Point mutations in a minibinder against a Streptomyces transcriptional regulator

The target was a winged helix-turn-helix transcriptional regulator from Streptomyces, possibly a single domain of the full protein. Its modelled binding site was almost entirely helical and combined nonpolar side chains with several polar and charged ones.

Target sequence: MGDKWTVLVLGRLADQLPHRFAWIRDRVEGISEKMLTQTLRHLEEDGLISRQVYPEVPPRVEYRLTPLGETLRGPLAALRDWSTSHAAEVMAARERYAGATPRRSAP

Starting design, an 83-residue minibinder: VDHLARLLRYLLKESQTIYALEVVRKSVVAIIPMYRKSSINSILNGPDDSDDERQKKINDLIYYTKQFFSIIKAIDKKIKALQ

Predicted starting complex, target first:
């Protein structure tokens, strides 16, 4: 089941704003319309997002986190922050190496 | 509900620090009462009248509550392994 797509879609809705289908599709790299449709349906069925229809011509449809879905914002943010920390850890390790190792013999 | 439980197990699997695991754990702890409240309301106030349909809702409540607690136990095991 597309669990990585679920994480990515929820991550985009974590700003707590309502968003249209196309907005989400364009921001989740590599997701097909079929996969996004299925992911949104599963999230709605589980009560993690709500689908709002506005009576316009044509109707405007938006998706947003429910209170239940908002319980996942912390884990999603922590996962994203861990990815960022990997980059920072590499840079910090390089700085420690440079500071702990005598100036190398430059050509 | 099934997708939520699977998502939480995925987050548990992908979390590699005690901090991240504790954040997932906190979310599961918050999810349990929200899920139970919604399920109990559906059982008591839902439109279905058959005894079989009501019993299925009760069975699902028990099953998924157990799944969420099982996830907490798995998180705690992983935290202990990292200490």

All structures and effects on binding described here came from computation, not from experiment. Each variant carried one binder mutation and was compared with the best design so far.

The first variant carried Ile31Arg in helix 2. The starting design had no reliable placement on the target, so the isoleucine had no assignable contacts. Computed binding went down. The variant could not be placed either, which left no structural explanation.

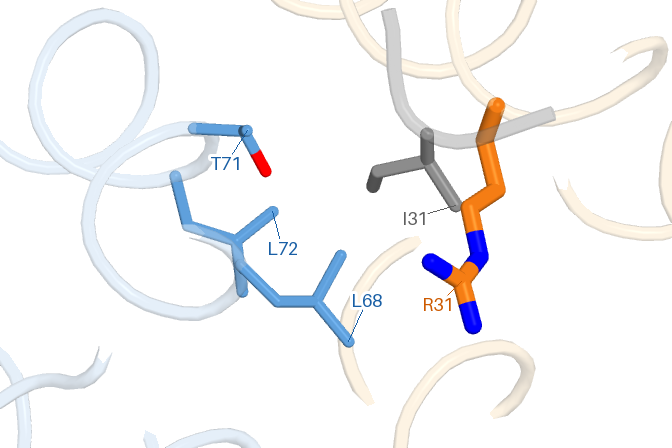
Ile31Arg is shown with the old side chain in gray, the new one in orange, and target Leu68, Thr71 and Leu72 in blue. Each close-up shows one of several predicted models, with close polar atoms joined by dashes; the text follows the consensus of the predictions, so the two can differ.

Asp2Ala removed a negative charge from helix 1, where the aspartate's partners were likewise unknown. The mutation was predicted to be tolerated, with essentially no change, and was not kept. Ala2 only grazed target Asp46.

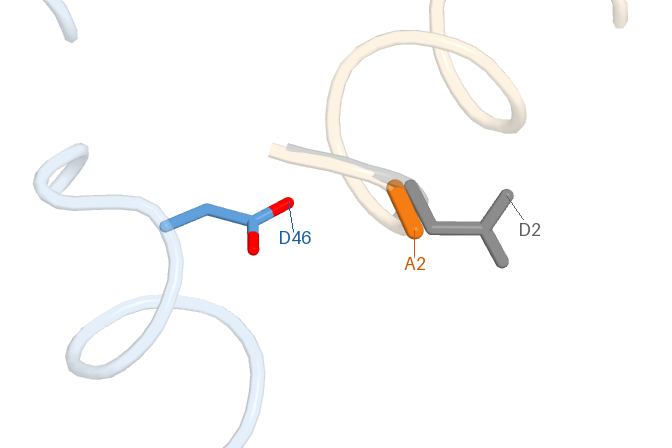
Asp2Ala is shown with target Asp46.

Leu11Lys put a charge in place of a helix 1 leucine whose contacts were undefined. This variant was a poorer predicted binder. Its position on the target remained uncertain, so the loss could not be traced to a contact.

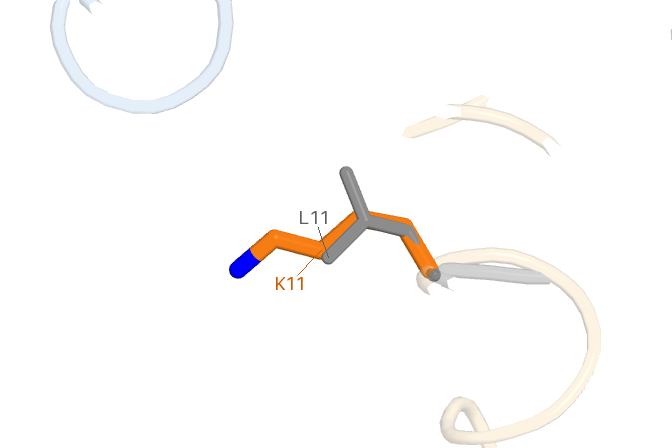
Leu11Lys is shown with the old binder superimposed on the new pose and no target residue near enough to draw.

Leu7Gln made another helix 1 leucine polar, again with no known contacts beforehand. It was computed to be unfavorable. No dependable binding mode emerged, and lost nonpolar surface was only a possible cause.

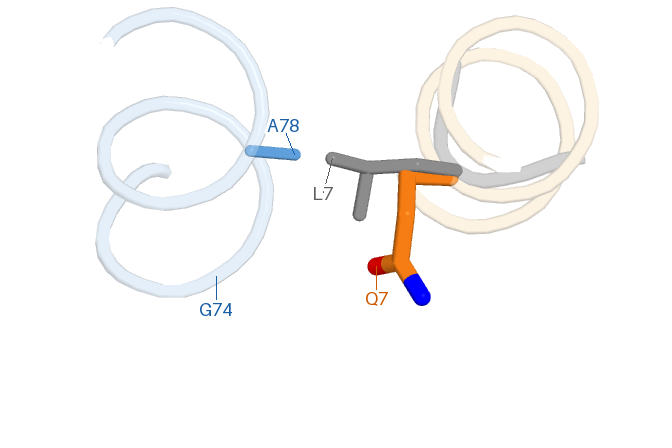
Leu7Gln is shown with target Gly74 and Ala78, with the old binder superimposed on the new pose.

Val1Met lengthened the binder's N-terminal loop residue, which had no assigned partner. Computed binding went up sharply, and this variant became the best design so far. The binder now had a well-defined position, in which its Met1 lay against target Asp46 and formed a backbone hydrogen bond to it. The longer, flexible side chain may have helped seat the start of helix 1.

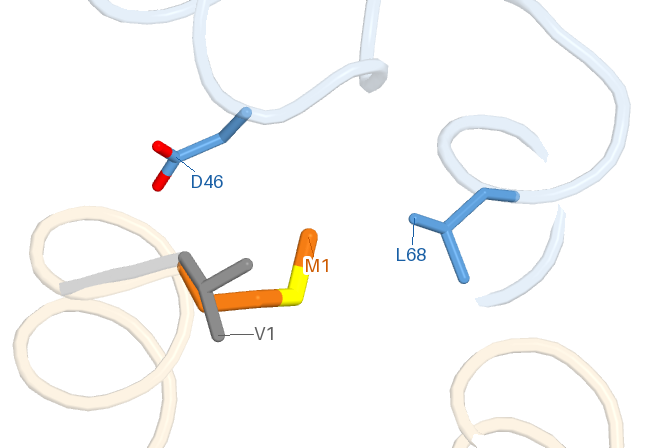
Val1Met is shown with target Asp46 and Leu68.

On this background, Ile31Gln replaced an isoleucine that rested against target Leu68 and Thr71. It was predicted to weaken binding greatly. The binder lost its defined placement, probably because a polar amide was a poor match for the leucine and the threonine's methyl group.

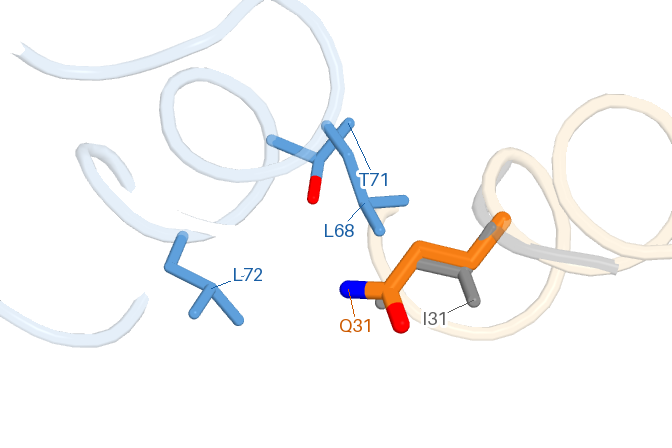
Ile31Gln is overlaid on the earlier design's pose, with target Leu68, Thr71 and Leu72.

Ile31Val shortened the same side chain, facing target Leu68 and Thr71, by one carbon. The result was a far poorer predicted binder, with no reliable pose. Together with the glutamine and arginine variants, this suggested that the position needed both nonpolar character and sufficient reach.

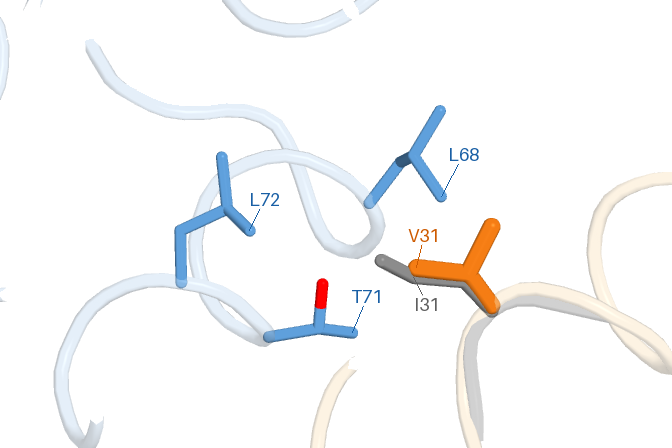
Ile31Val is shown with target Leu68, Thr71 and Leu72.

Leu4Glu altered a helix 1 residue that contacted target Leu48 and Leu72 and made a backbone hydrogen bond to target Asp46. It was predicted to be severely damaging, and the complex could no longer be modelled with confidence. A carboxylate would probably be costly to bury among leucines, especially near another acid.

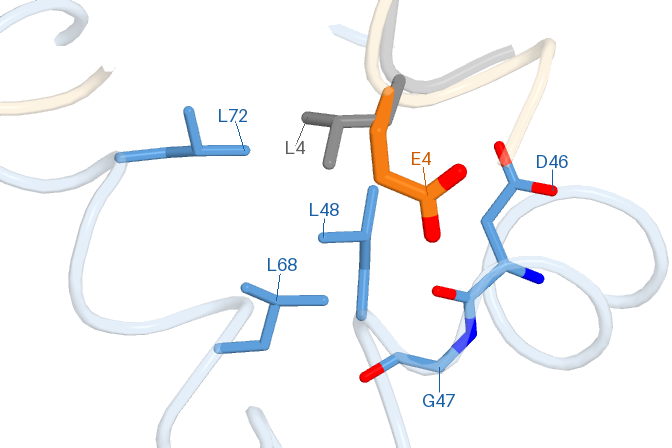
Leu4Glu is overlaid on the earlier design's pose, with target Asp46, Leu48, Leu68 and Leu72.

Leu7Tyr introduced an aromatic ring where the leucine met target Thr6. Computed binding fell steeply, and the binder's position became uncertain. The ring may have been too bulky. Since glutamine had also been unfavorable here, a medium-sized aliphatic side chain appeared to fit best.

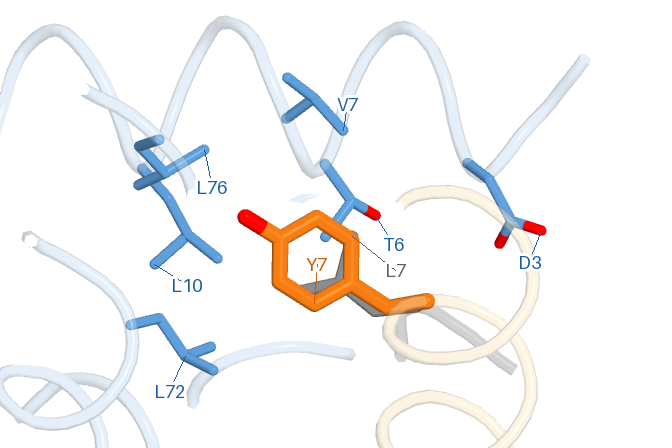
Leu7Tyr is shown with target Asp3, Thr6, Val7, Leu10, Leu72 and Leu76.

Ser27Tyr enlarged a helix 2 serine that hydrogen-bonded to the backbone of target Thr71 and sat against target Pro75. It was computed to be highly unfavorable and left no trustworthy pose. Tyrosine probably could neither fit where the helices approached so closely nor reproduce the serine's hydrogen bond.

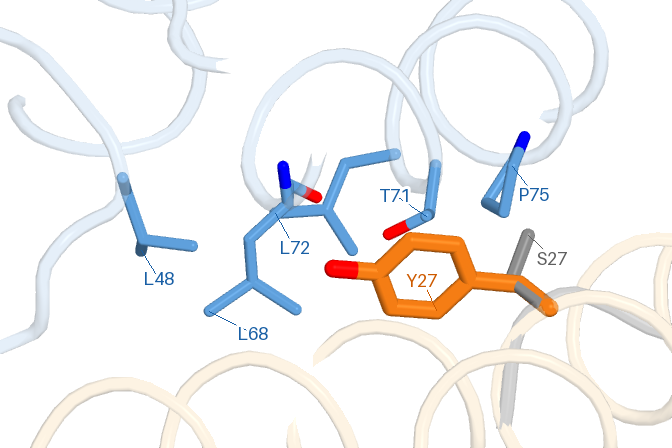
Ser27Tyr is overlaid on the earlier design's pose, with target Leu48, Leu68, Thr71, Leu72 and Pro75.

Asp2Lys reversed the charge of a residue in marginal contact with target Asp46. It was predicted to strengthen binding greatly and was carried forward with Val1Met. Lys2 also only brushed that aspartate, but binder Arg6 gained a salt bridge to target Asp3. A positive charge plausibly suited this acidic part of the target. Simply removing the negative charge with alanine had not helped, although that comparison was made in the starting design.

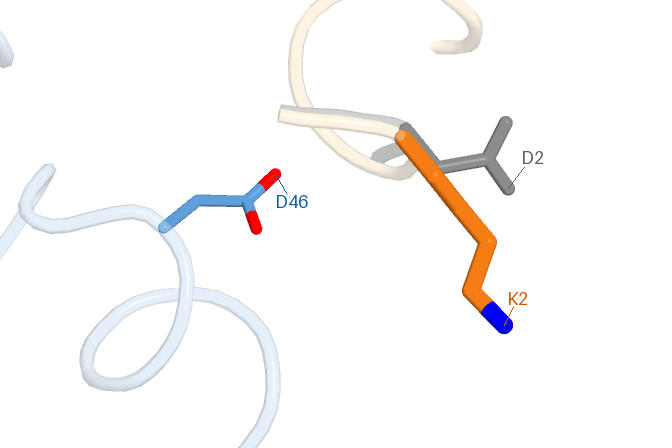
Asp2Lys is shown with target Asp46.

Thr17Tyr changed a binder loop residue that leaned on target Trp82. Computed binding went down by a wide margin. The tyrosine still touched the tryptophan, but binder Glu14 lost its contact with target Leu79, suggesting that the larger ring displaced this end of the interface.

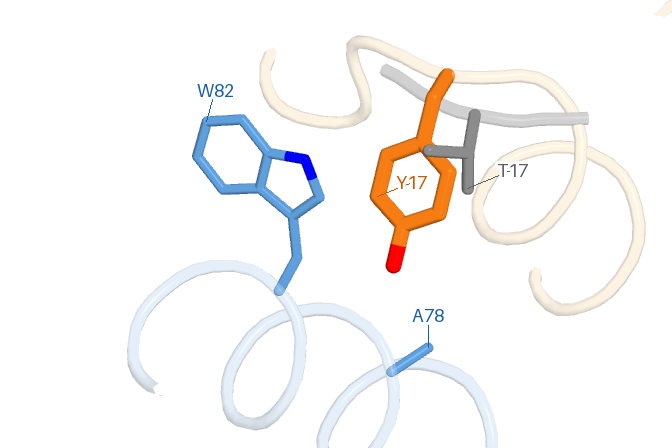
Thr17Tyr is shown with target Ala78 and Trp82.

Arg6Asp reversed the charge of the helix 1 arginine that touched target Met1 and Asp3 and formed a salt bridge with the latter. The variant was a poorer predicted binder. Asp6 scarcely reached target Asp3, and the likely cause was the exchange of an ion pair for two like charges.

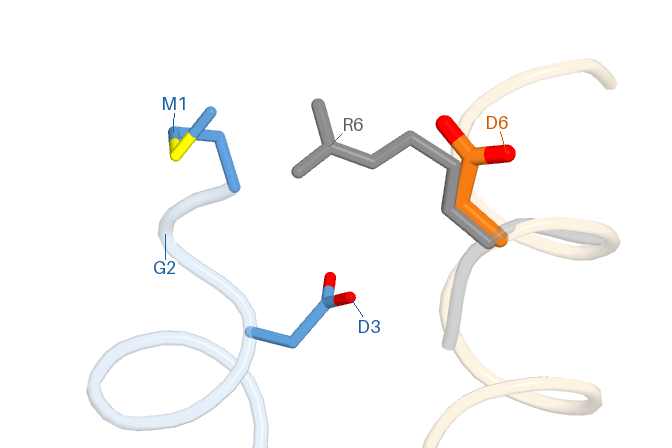
Arg6Asp is shown with target Met1, Gly2 and Asp3.

His3Leu replaced a helix 1 histidine that lay against target His42 and Asp46, with a backbone hydrogen bond to the aspartate. It was predicted to be very damaging. Yet the leucine kept those interactions and added target Thr6 and Leu43, while binder Leu4 reached target Leu68. The contacts did not explain the loss, though histidine may have been better suited to its polar neighbors.

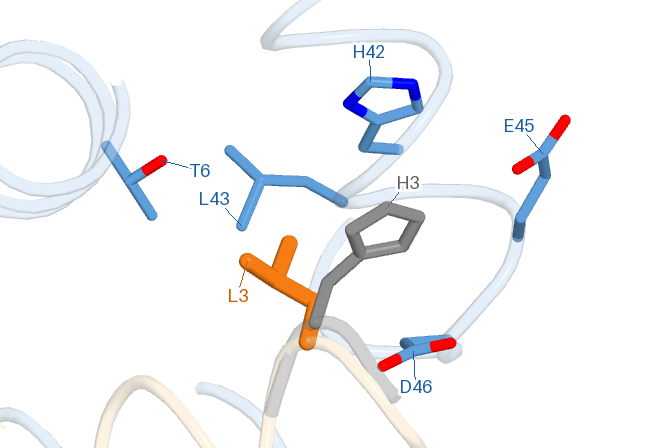
His3Leu is shown with target Thr6, His42, Leu43, Glu45 and Asp46.

Val23Leu extended a helix 2 side chain that covered target Gly74 and Pro75. It was predicted to be advantageous and joined the two mutations already in the best design so far. Leu23 kept both partners, and binder Leu11 gained a contact with target Pro75. Leucine probably made better use of the space over the glycine, which has no side chain.

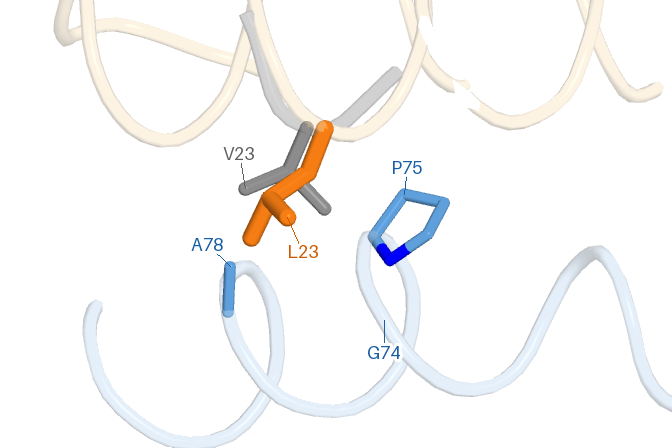
Val23Leu is shown with target Gly74, Pro75 and Ala78.

Met1Leu put a branched residue at the binder's N-terminus, where methionine both rested on and hydrogen-bonded to target Asp46. Computed binding dropped substantially. The backbone hydrogen bond remained, but the packing was lost. As valine had also fared worse, methionine's long, unbranched shape seemed to matter more than hydrophobicity alone.

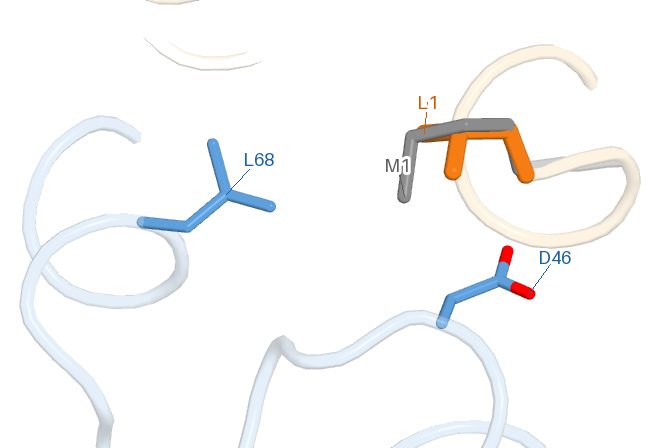
Met1Leu is shown with target Asp46 and Leu68.

Glu14Met removed the charge from a helix 1 residue adjoining target Leu79. Computed binding was essentially unchanged, and the mutation was not retained. Methionine made the same contact, which suggested that the aliphatic stretch of either side chain was sufficient.

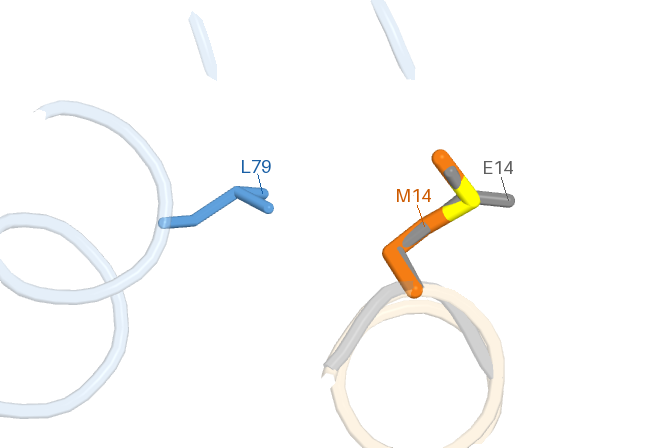
Glu14Met is shown with target Leu79.

The best design overall combined Val1Met, Asp2Lys and Val23Leu. It was a far better predicted binder than the starting design and had a confidently modelled interface.

Final sequence: MKHLARLLRYLLKESQTIYALELVRKSVVAIIPMYRKSSINSILNGPDDSDDERQKKINDLIYYTKQFFSIIKAIDKKIKALQ

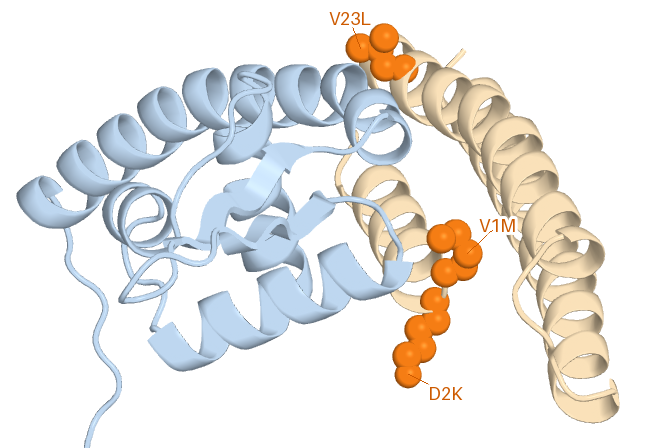
The final complex is shown with the target in pale blue, the binder in pale orange, and the side chains from Val1Met, Asp2Lys and Val23Leu as orange spheres.

Overall, the predictions favored a binder whose first four residues made backbone hydrogen bonds to target Asp46. The preferred side chains there were methionine at position 1, lysine at 2, histidine at 3 beside target His42, and leucine at 4 against target Leu48 and Leu72. Further along helix 1, they favored arginine at 6 to pair with target Asp3 and leucines at 7 and 11, while position 14 accepted either glutamate or methionine.

On helix 2, the predictions favored leucine at 23 over target Gly74 and Pro75, a small hydrogen-bonding serine at 27, and isoleucine at 31 against target Leu68 and Thr71. Binder Tyr10, Gln16, Val24 and Met34 also lined the interface but were not varied. The predictions argued against acidic residues at 2, 4 and 6, tyrosine at 7, 17 and 27, polar replacements at 7, 11 and 31, shorter branched side chains at 1 and 31, and leucine at 3, even though it added contacts.